Designing a minibinder against the UPF0102 protein KS4_31340

The binder covers a largely helical surface of KS4_31340, a UPF0102 protein from Planctomycetota. This surface takes in the target's N-terminal region, a helix with several basic side chains, and a loop near the C-terminus.

Target sequence: MKNLLNNLVNKVTDHITNRDTHIHTIGYRGETAATRFLRKNNYRIIRRNLKFRLGEVDILARDPDGQTIVLIEVKSTAAADNAPPPEVHVNHDKQEKLITLAAIIQKKFNLQLHPLRIDVITVTFPDKITAQPTIRHHPNAVEIGQSHWL

Starting binder, 75 residues: SEIEDILDKLVKAVEKDDDKKIEKYYEKLKRAFQRKGKLSKKEVKKVLDYVKKKTGDEDVADEVAWFILTIVASQ

Modelled complex:
């Protein structure tokens, strides 16, 4: 699958739009799959690829209770032989960035009265092109301390 | 056209997450592209634009577009 996708990029890069170029990447496909998963589970998608100077949030959503704002980090992988399961763990530096981004988002979108949660979604694509990916949702994968709610 | 009819069905199958119909219409689309021969970049763009018009769901359109590009890359 990776070799097919790399060949596709090389073959069509000069003649397709930036969006068309992105759809073949495993990261973009993973985000698309995660978005569809969230919608099926009654999440409301607020924004995708929300960018700030400090970093970006893959998906910003409202959970089914209608009150909790969820920052979602999407981790995508191919189910190749010998590939390890997608790592759910977020390293310390990325955790600090996500927590800081949550505070910035609260201020920018006037969400200070909403509970915040940081989740990870892992997306594993099988070798069969037409098969659906395996999606795992890990709520509260990055815990926000009480001192960060302010 | 034959390709457009297959694409309409593939879009609906993706919207419903119907794996069996997705595989069915992917294979029919692959065979139709094989009969047509190698598509020019302009022809590929027309097919991709057609899919974008057929569904208001951007995520469905992107998934069907990816299926098209995998078939084109295999030519």
């Amino acid at each position: 699958m990776k070799n097919l996708l790399n060949n596709l990029v090389n073959k069509v890069t000069d003649h397709i739009t930036n969006r068309d170029t992105h759809i073949h990447t495993i990261g973009y496909r993973g985000e698309t799959a995660a978005t569809r998963f969230l919608r099926k589970n009654n999440y409301r998608i607020i924004r995708r690829n929300l960018k700030f100077r400090l970093g970006e949030v893959d998906i910003l959503a409202r959970d089914p209770d209608g009150q909790t704002i969820v920052l979602i980090e999407v981790k995508s992988t191919a189910a190749a032989d010998n590939a390890p399961p997608p790592e759910v763990h977020v390293n310390h530096d990325k955790q600090e960035k996500l927590i800081t981004l949550a505070a910035i988002i609260q201020k920018k979108f006037n969400l200070q009265l909403h509970p915040l949660r940081i989740d990870v979604i892992t997306v594993t694509f099988p070798d069969k092109i037409t098969a659906q990916p395996t999606i795992r949702h890990h709520p509260n994968a990055v815990e926000i301390g009480q001192s960060h709610w302010l | 056209s034959e390709i457009e009819d297959i694409l309409d069905k593939l879009v609906k199958a993706v919207e419903k997450d119907d794996d069996k119909k997705i595989e069915k219409y992917y294979e029919k689309l692959k065979r139709a592209f094989q009969r047509k021969g190698k598509l020019s970049k302009k022809e590929v763009k027309k097919v991709l634009d057609y899919v974008k018009k057929k569904t208001g769901d951007e995520d469905v359109a992107d998934e069907v577009a990816w299926f098209i590009l995998t078939i084109v890359a295999s030519q």

At the start, the binder's fourth helix lies across target Y28, R29, T32 and R36, and its second helix meets the target's K128–T130 loop. The structures and binding effects described here are plausible, but all are computed rather than measured. Every mutation is in the binder, and each variant is built on the running best and compared with it.

1. The first variant combines E15D, D17E, D59V and W66F. Binder E15 grazes target R36, D17 pairs with target R36 and K40, and D59 rests on target T32 and R36 while pairing with R39 and R48. W66 contacts target L5, H24, R29 and I129. These mutations are predicted to leave the binder holding the target more tightly, and all are carried forward. D15 makes a backbone hydrogen bond to R36, E17 keeps the salt bridges and leans on R36, and F66 meets target I23 and R29. V59 nestles among target T32, T35, R36 and R39, while binder D57 takes over the pairing with R39. Added nonpolar contact without abandoning R39 may help, though no mutation is isolated.

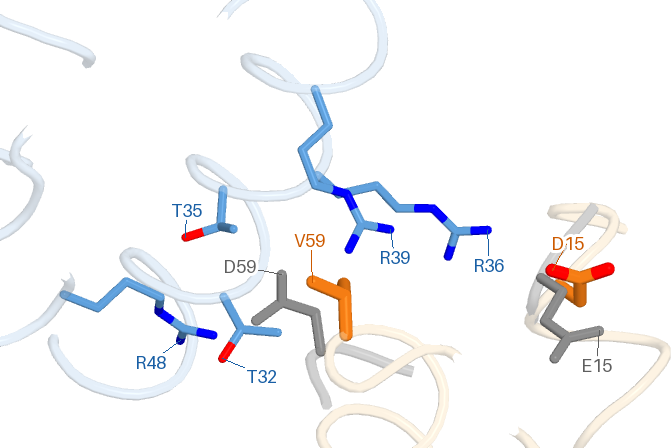
D59V and E15D near target T32, T35, R36, R39 and R48, with old side chains gray, new ones orange and target residues blue. Each close-up shows one of several predicted models, with close polar atoms joined by dashes; the text counts only contacts that most of the models share.

2. F66H replaces the ring lying against target I23 and R29. Predicted binding improves, and H66 is kept. The histidine hydrogen-bonds to target H24 and R29 and touches I129. In this pose, a ring with polar atoms seems to suit these partly polar surroundings.

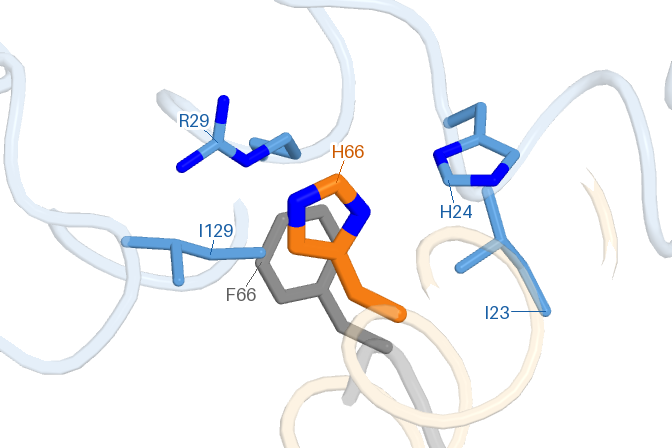
F66H with target I23, H24, R29 and I129.

3. E17Y changes the glutamate that forms salt bridges with target R36 and K40. It is expected to be strongly detrimental relative to the running best, so E17 stays. Tyrosine still lies against both side chains but pairs with neither, suggesting that contact alone cannot replace the charge.

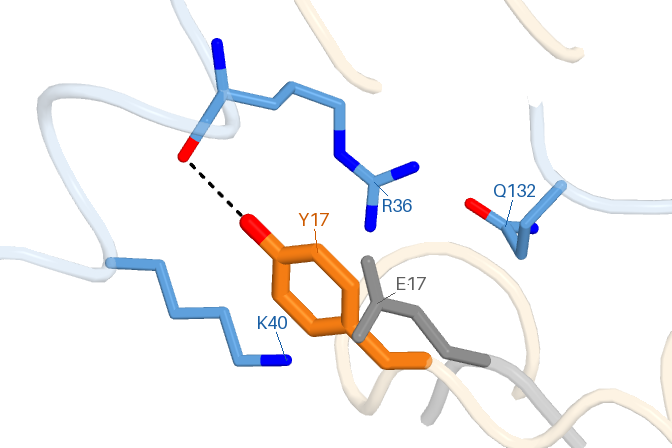
E17Y with target R36, K40 and Q132.

4. V59M lengthens the side chain seated among target T32, T35, R36 and R39. It greatly weakens modelled binding and is dropped. Methionine keeps the other contacts but loses R39, and binder D57 loses its salt bridge to that arginine, although binder E58 finds target R19. The site may fit a compact side chain better than a long, flexible one.

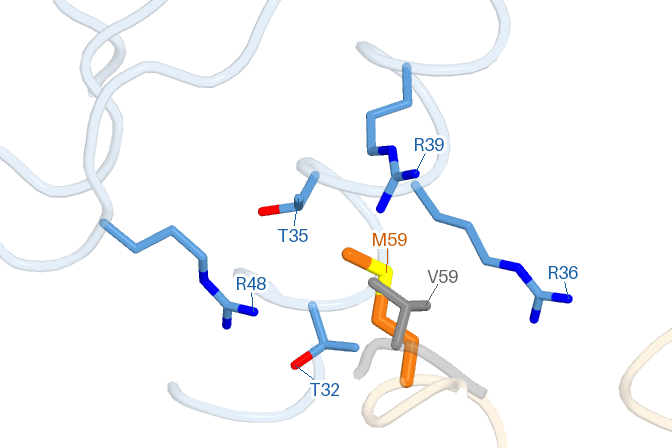
V59M with target T32, T35, R36, R39 and R48.

5. E23W, K38T, E63Y and A73S come together. Binder E23 pairs with target K128 and E63 with target R36, while A73 brushes target K11 and K38 has no lasting contact. The variant is predicted to bind less tightly and is set aside. W23 lies on target K128 and T130, Y63 meets target T32, and neither T38 nor S73 engages. Trading salt bridges for aromatic contact may be the cost, but the effects cannot be separated.

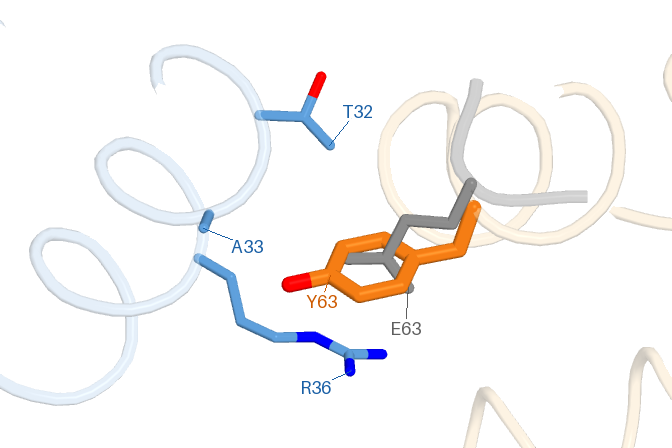
E63Y with target T32, A33 and R36.

6. T70H alters a residue resting on target I129. Binding is predicted to be essentially preserved, and the running best keeps T70. Histidine retains I129 and also reaches target H24, so the position appears to have room for a ring without gaining much from it.

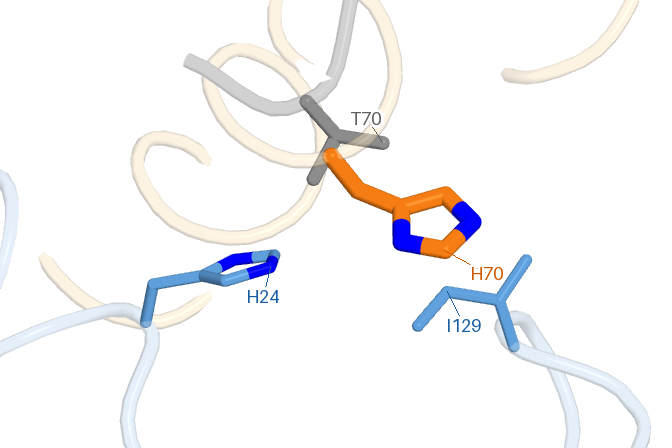
T70H with target H24 and I129.

7. D62E extends an aspartate that pairs with target R19 and both touches and hydrogen-bonds to target Y28. The mutation is expected to be beneficial for binding and joins the running best. Glutamate keeps Y28, adds contact and a hydrogen bond with target T32, and exchanges R19 for a salt bridge with target R48. The extra methylene apparently brings the carboxylate within reach of better partners.

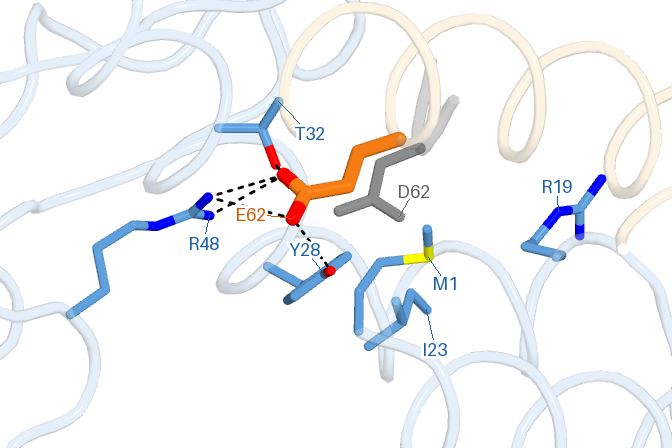
D62E with target R19, Y28, T32 and R48.

8. E62M puts a nonpolar side chain in place of the glutamate linking target Y28, T32 and R48. It sharply weakens computed binding, and E62 stays. The variant cannot be placed reliably on the target, so its contacts are unknown. Methionine has comparable length but no carboxylate, which plausibly explains the loss.

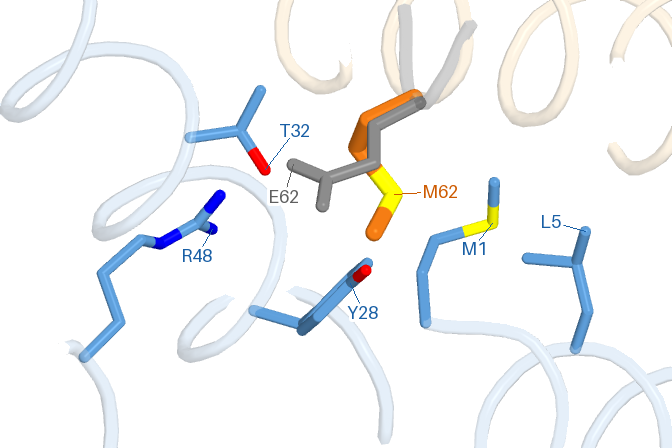
E62M laid onto the earlier design's pose, with target Y28, T32 and R48.

9. This variant makes L48Y, E63K and H66E. Binder L48 has no stable partner, E63 touches target T32 and pairs with R36, and H66 hydrogen-bonds to target R29 and touches I129. The binder is predicted to hold far less tightly, and none of these is kept. The pose moves: Y48 meets target L8 and V9, E66 pairs with R29, and K63 only skims I129. Binder V59 loses target T32, and E62 loses target Y28. Reversing a charge beside R36 is a reasonable suspect, though not a proven one.

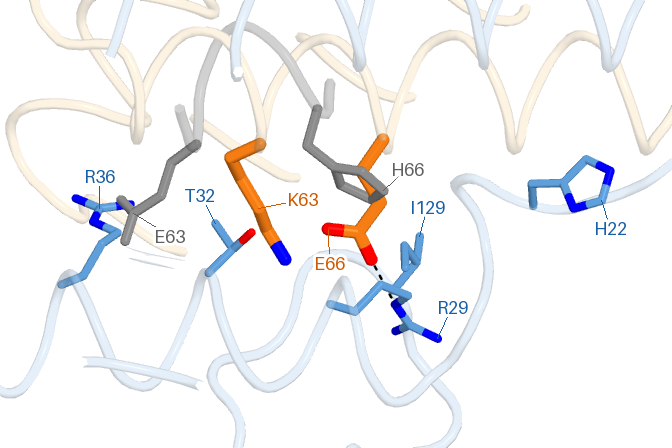
H66E and E63K with target R29, T32, R36 and I129.

10. E62Y places an aromatic ring where glutamate engages target Y28, T32 and R48. Modelled binding is severely impaired, leaving the running best unchanged. The binder shifts, with Y62 against target L8 and T32, and both position 62 and binder E58 lose their pairing with R48. New contacts with target L5, N6 and V9 apparently cannot make up for this.

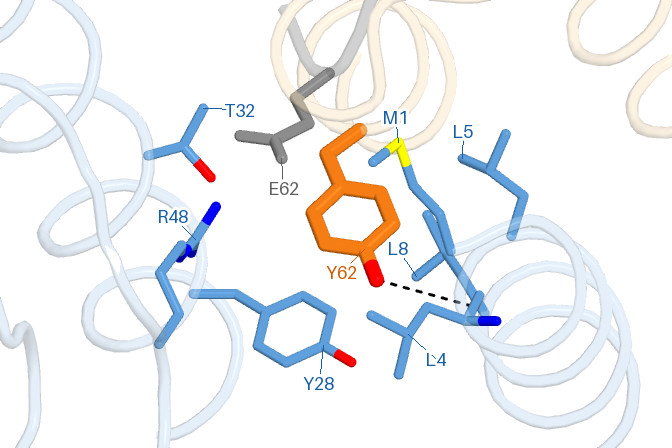
E62Y with target L8, Y28, T32 and R48.

11. E17D comes with K38D and V44Q. Binder E17 lies along target R36 and K40 and pairs with both, whereas K38 and V44 have no persistent target contact. The set is expected to be very detrimental and is discarded. In a shifted pose, D17 retains the salt bridges but loses the accompanying side-chain packing, while D38 and Q44 remain unengaged. Shorter reach may matter, but so may effects of the other mutations on the binder's own fold.

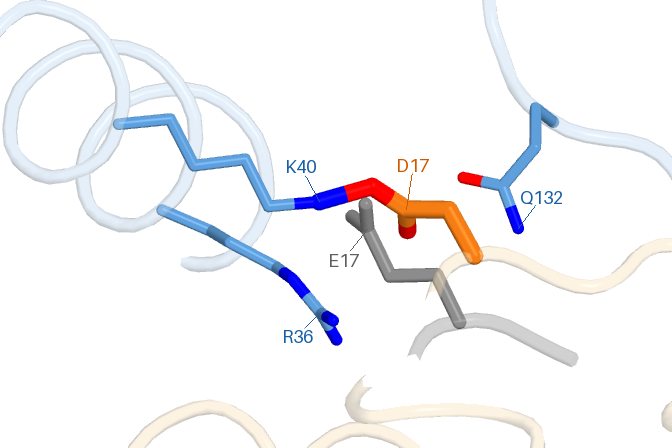
E17D with target R36, K40 and Q132.

12. K38I, E62D and F67Y are combined. Binder K38 is unengaged, E62 links target Y28, T32 and R48, and F67 sits on target I129 and T130. Together they greatly weaken predicted binding and are not retained. The pose changes, I38 finds target V9, and Y67 keeps the loop contacts. D62 holds Y28 but loses T32 and R48. That agrees with variant 7, although the whole drop cannot be assigned to it.

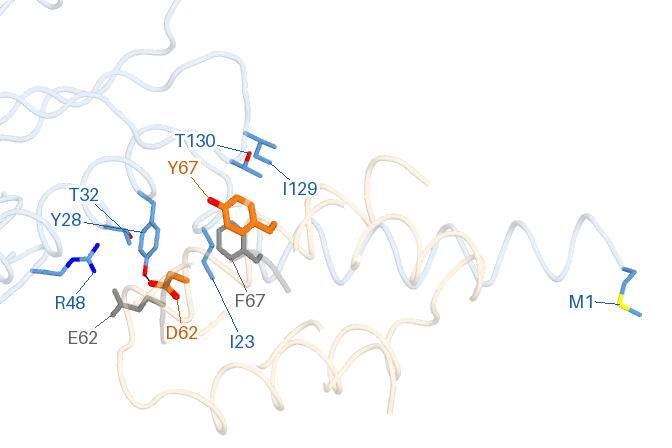
E62D and F67Y with target Y28, T32, R48, I129 and T130.

13. V59D restores the starting aspartate where valine contacts target T32, T35, R36 and R39. It leaves predicted binding much looser, so V59 stays. No dependable arrangement of the complex emerges. Despite the nearby arginines, this spot seems to prefer a small nonpolar group, perhaps because binder D57 and E62 already supply negative charge.

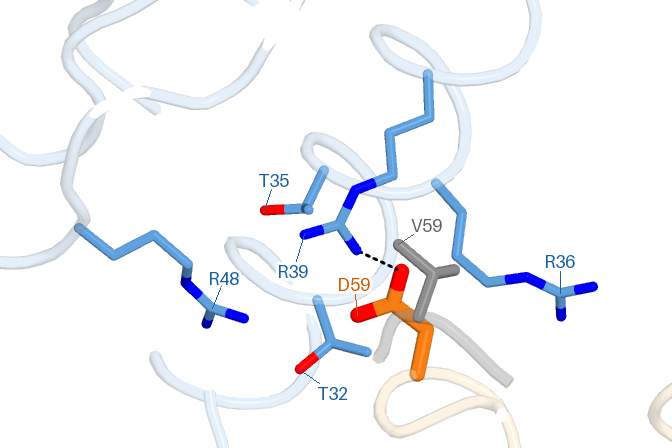
V59D with target T32, T35, R36, R39 and R48.

14. E62Q swaps acid for amide at the contact with target Y28, T32 and R48. Expected binding is heavily impaired, and glutamate is retained. Although the pose shifts, glutamine hydrogen-bonds to the same residues, but it cannot form a salt bridge with R48. Taken with the other substitutions here, this suggests that both charge and length matter.

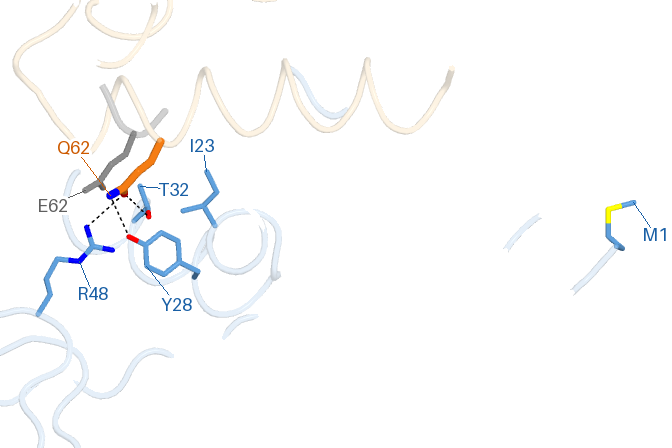
E62Q with target Y28, T32 and R48.

15. E17A truncates the side chain paired with target R36 and K40. Relative to the running best it is predicted to be highly detrimental, and it is dropped. Alanine scarcely reaches R36, and the binder shifts, picking up target L5, N6 and V9 through its third helix. As with tyrosine, the missing carboxylate is the probable cause.

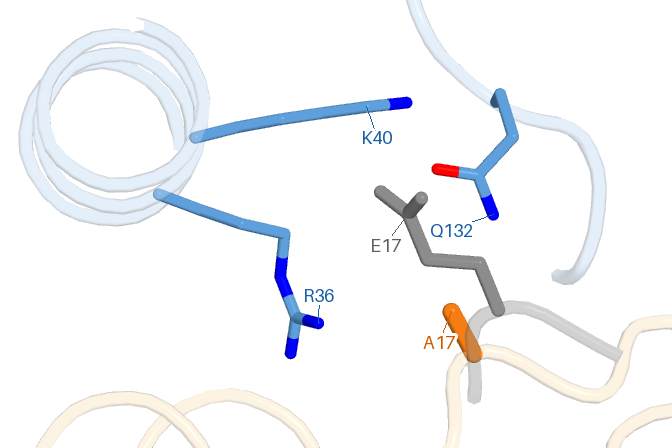
E17A with target R36, K40 and Q132.

16. K41D, L69V and V72I are made together. Binder K41 touches target V9 and pairs with D14, V72 touches target V12, and L69 has no steady partner. Computed binding stays about as it is, and the mutations are not adopted. In an altered pose, D41 grazes target T13, I16 and T17, V69 meets V12, and I72 meets I16. New hydrophobic contacts may offset the lost salt bridge, or this region may simply be tolerant.

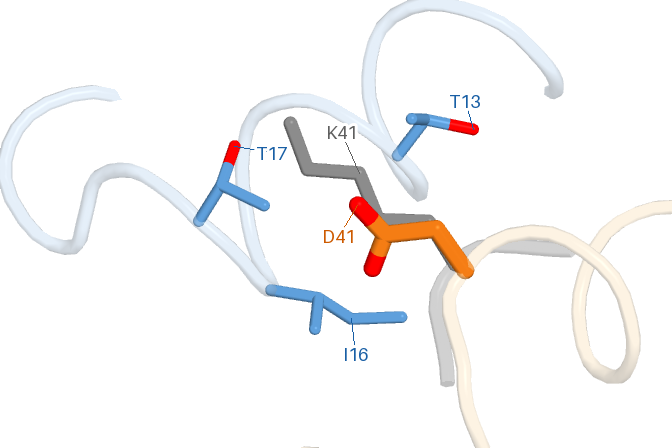
K41D with target T13, I16 and T17, the old binder laid onto the new pose.

17. This variant carries I22K, K45Q and T70H. Binder I22 rests on target T130, T70 on target I129, and K45 makes no regular contact. The binder is expected to hold more tightly, and all three are carried forward. K22 keeps T130 and hydrogen-bonds to its backbone, H70 stays on I129, and Q45 brushes target V9. As the pose adjusts, binder E17 reaches target Q132, and D19 touches target A131 and hydrogen-bonds to the Q132 backbone. Binder E62 lets go of target Y28, and V59 of target R39. A closer grip on the loop may explain the gain. T70H alone was neutral earlier, but no single mutation can be credited.

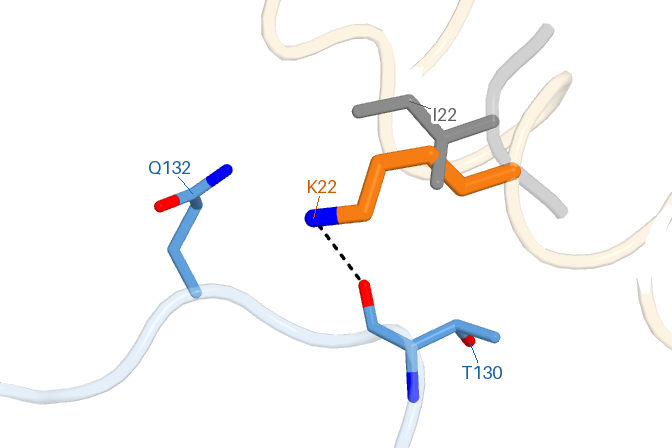
I22K with target T130 and Q132.

18. D19T, E27Q and H66F are combined. Binder D19 engages target A131 and Q132, E27 has no lasting contact, and H66 now lies against target L8, Y28 and R29. Predicted binding is roughly preserved, and the running best stands. T19 only skims target T130 and Q132, Q27 stays unengaged, and F66 keeps the histidine's contacts and adds target T32. Gains may balance losses at the loop. H66 had already lost its hydrogen bonds in this pose, which could make phenylalanine more acceptable than in variant 2.

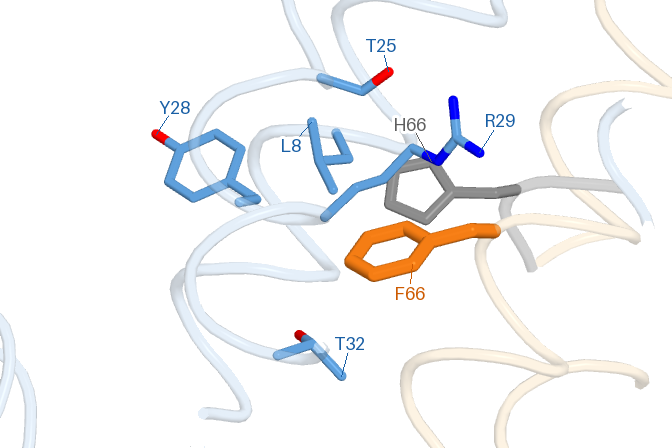
H66F with target L8, Y28, R29 and T32.

The best design overall is variant 17, which differs from the start by E15D, D17E, I22K, K45Q, D59V, D62E, W66H and T70H. It is predicted to bind far better than the starting design, with a confidently modelled interface.

Final binder: SEIEDILDKLVKAVDKEDDKKKEKYYEKLKRAFQRKGKLSKKEVQKVLDYVKKKTGDEVVAEEVAHFILHIVASQ

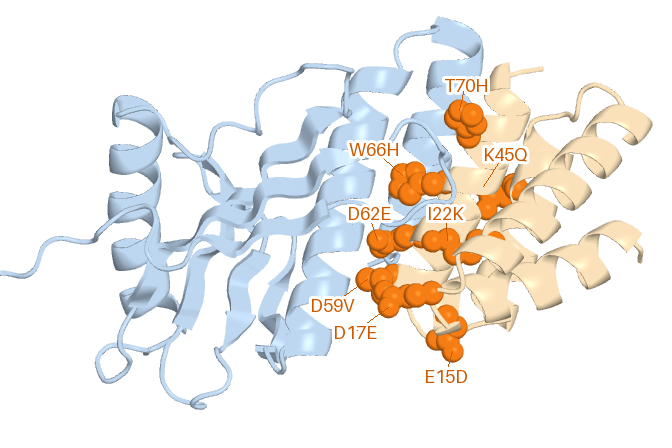
The final complex, with the target pale blue, the binder pale orange and side chains that differ from the start as orange spheres.

For this target, the predictions favor long acidic side chains flanking a compact hydrophobic one. Binder position 17 wants glutamate against target R36 and K40, position 62 wants glutamate reaching target T32 and R48, and position 59 wants valine among target T32, T35 and R36. A ring suits position 66 beside target R29, with histidine favored where it can hydrogen-bond. At the target's K128–Q132 loop, the best model combines aromatic contacts from binder Y26 and F67 with polar ones from D19, K22 and E23, though these were not tested singly. Position 70 accepts threonine or histidine, and contacts with the target's N-terminal helix vary with the pose and look less decisive.

The predictions argue against neutralizing positions 17 or 62, shortening the acid at 62, or placing methionine or aspartate at 59. Shortening position 17 and removing the acids at 23 and 63 also look unfavorable, though only on evidence from combined mutations. Extra hydrophobic contact elsewhere is not predicted to compensate for losing the salt bridges at 17 or 62.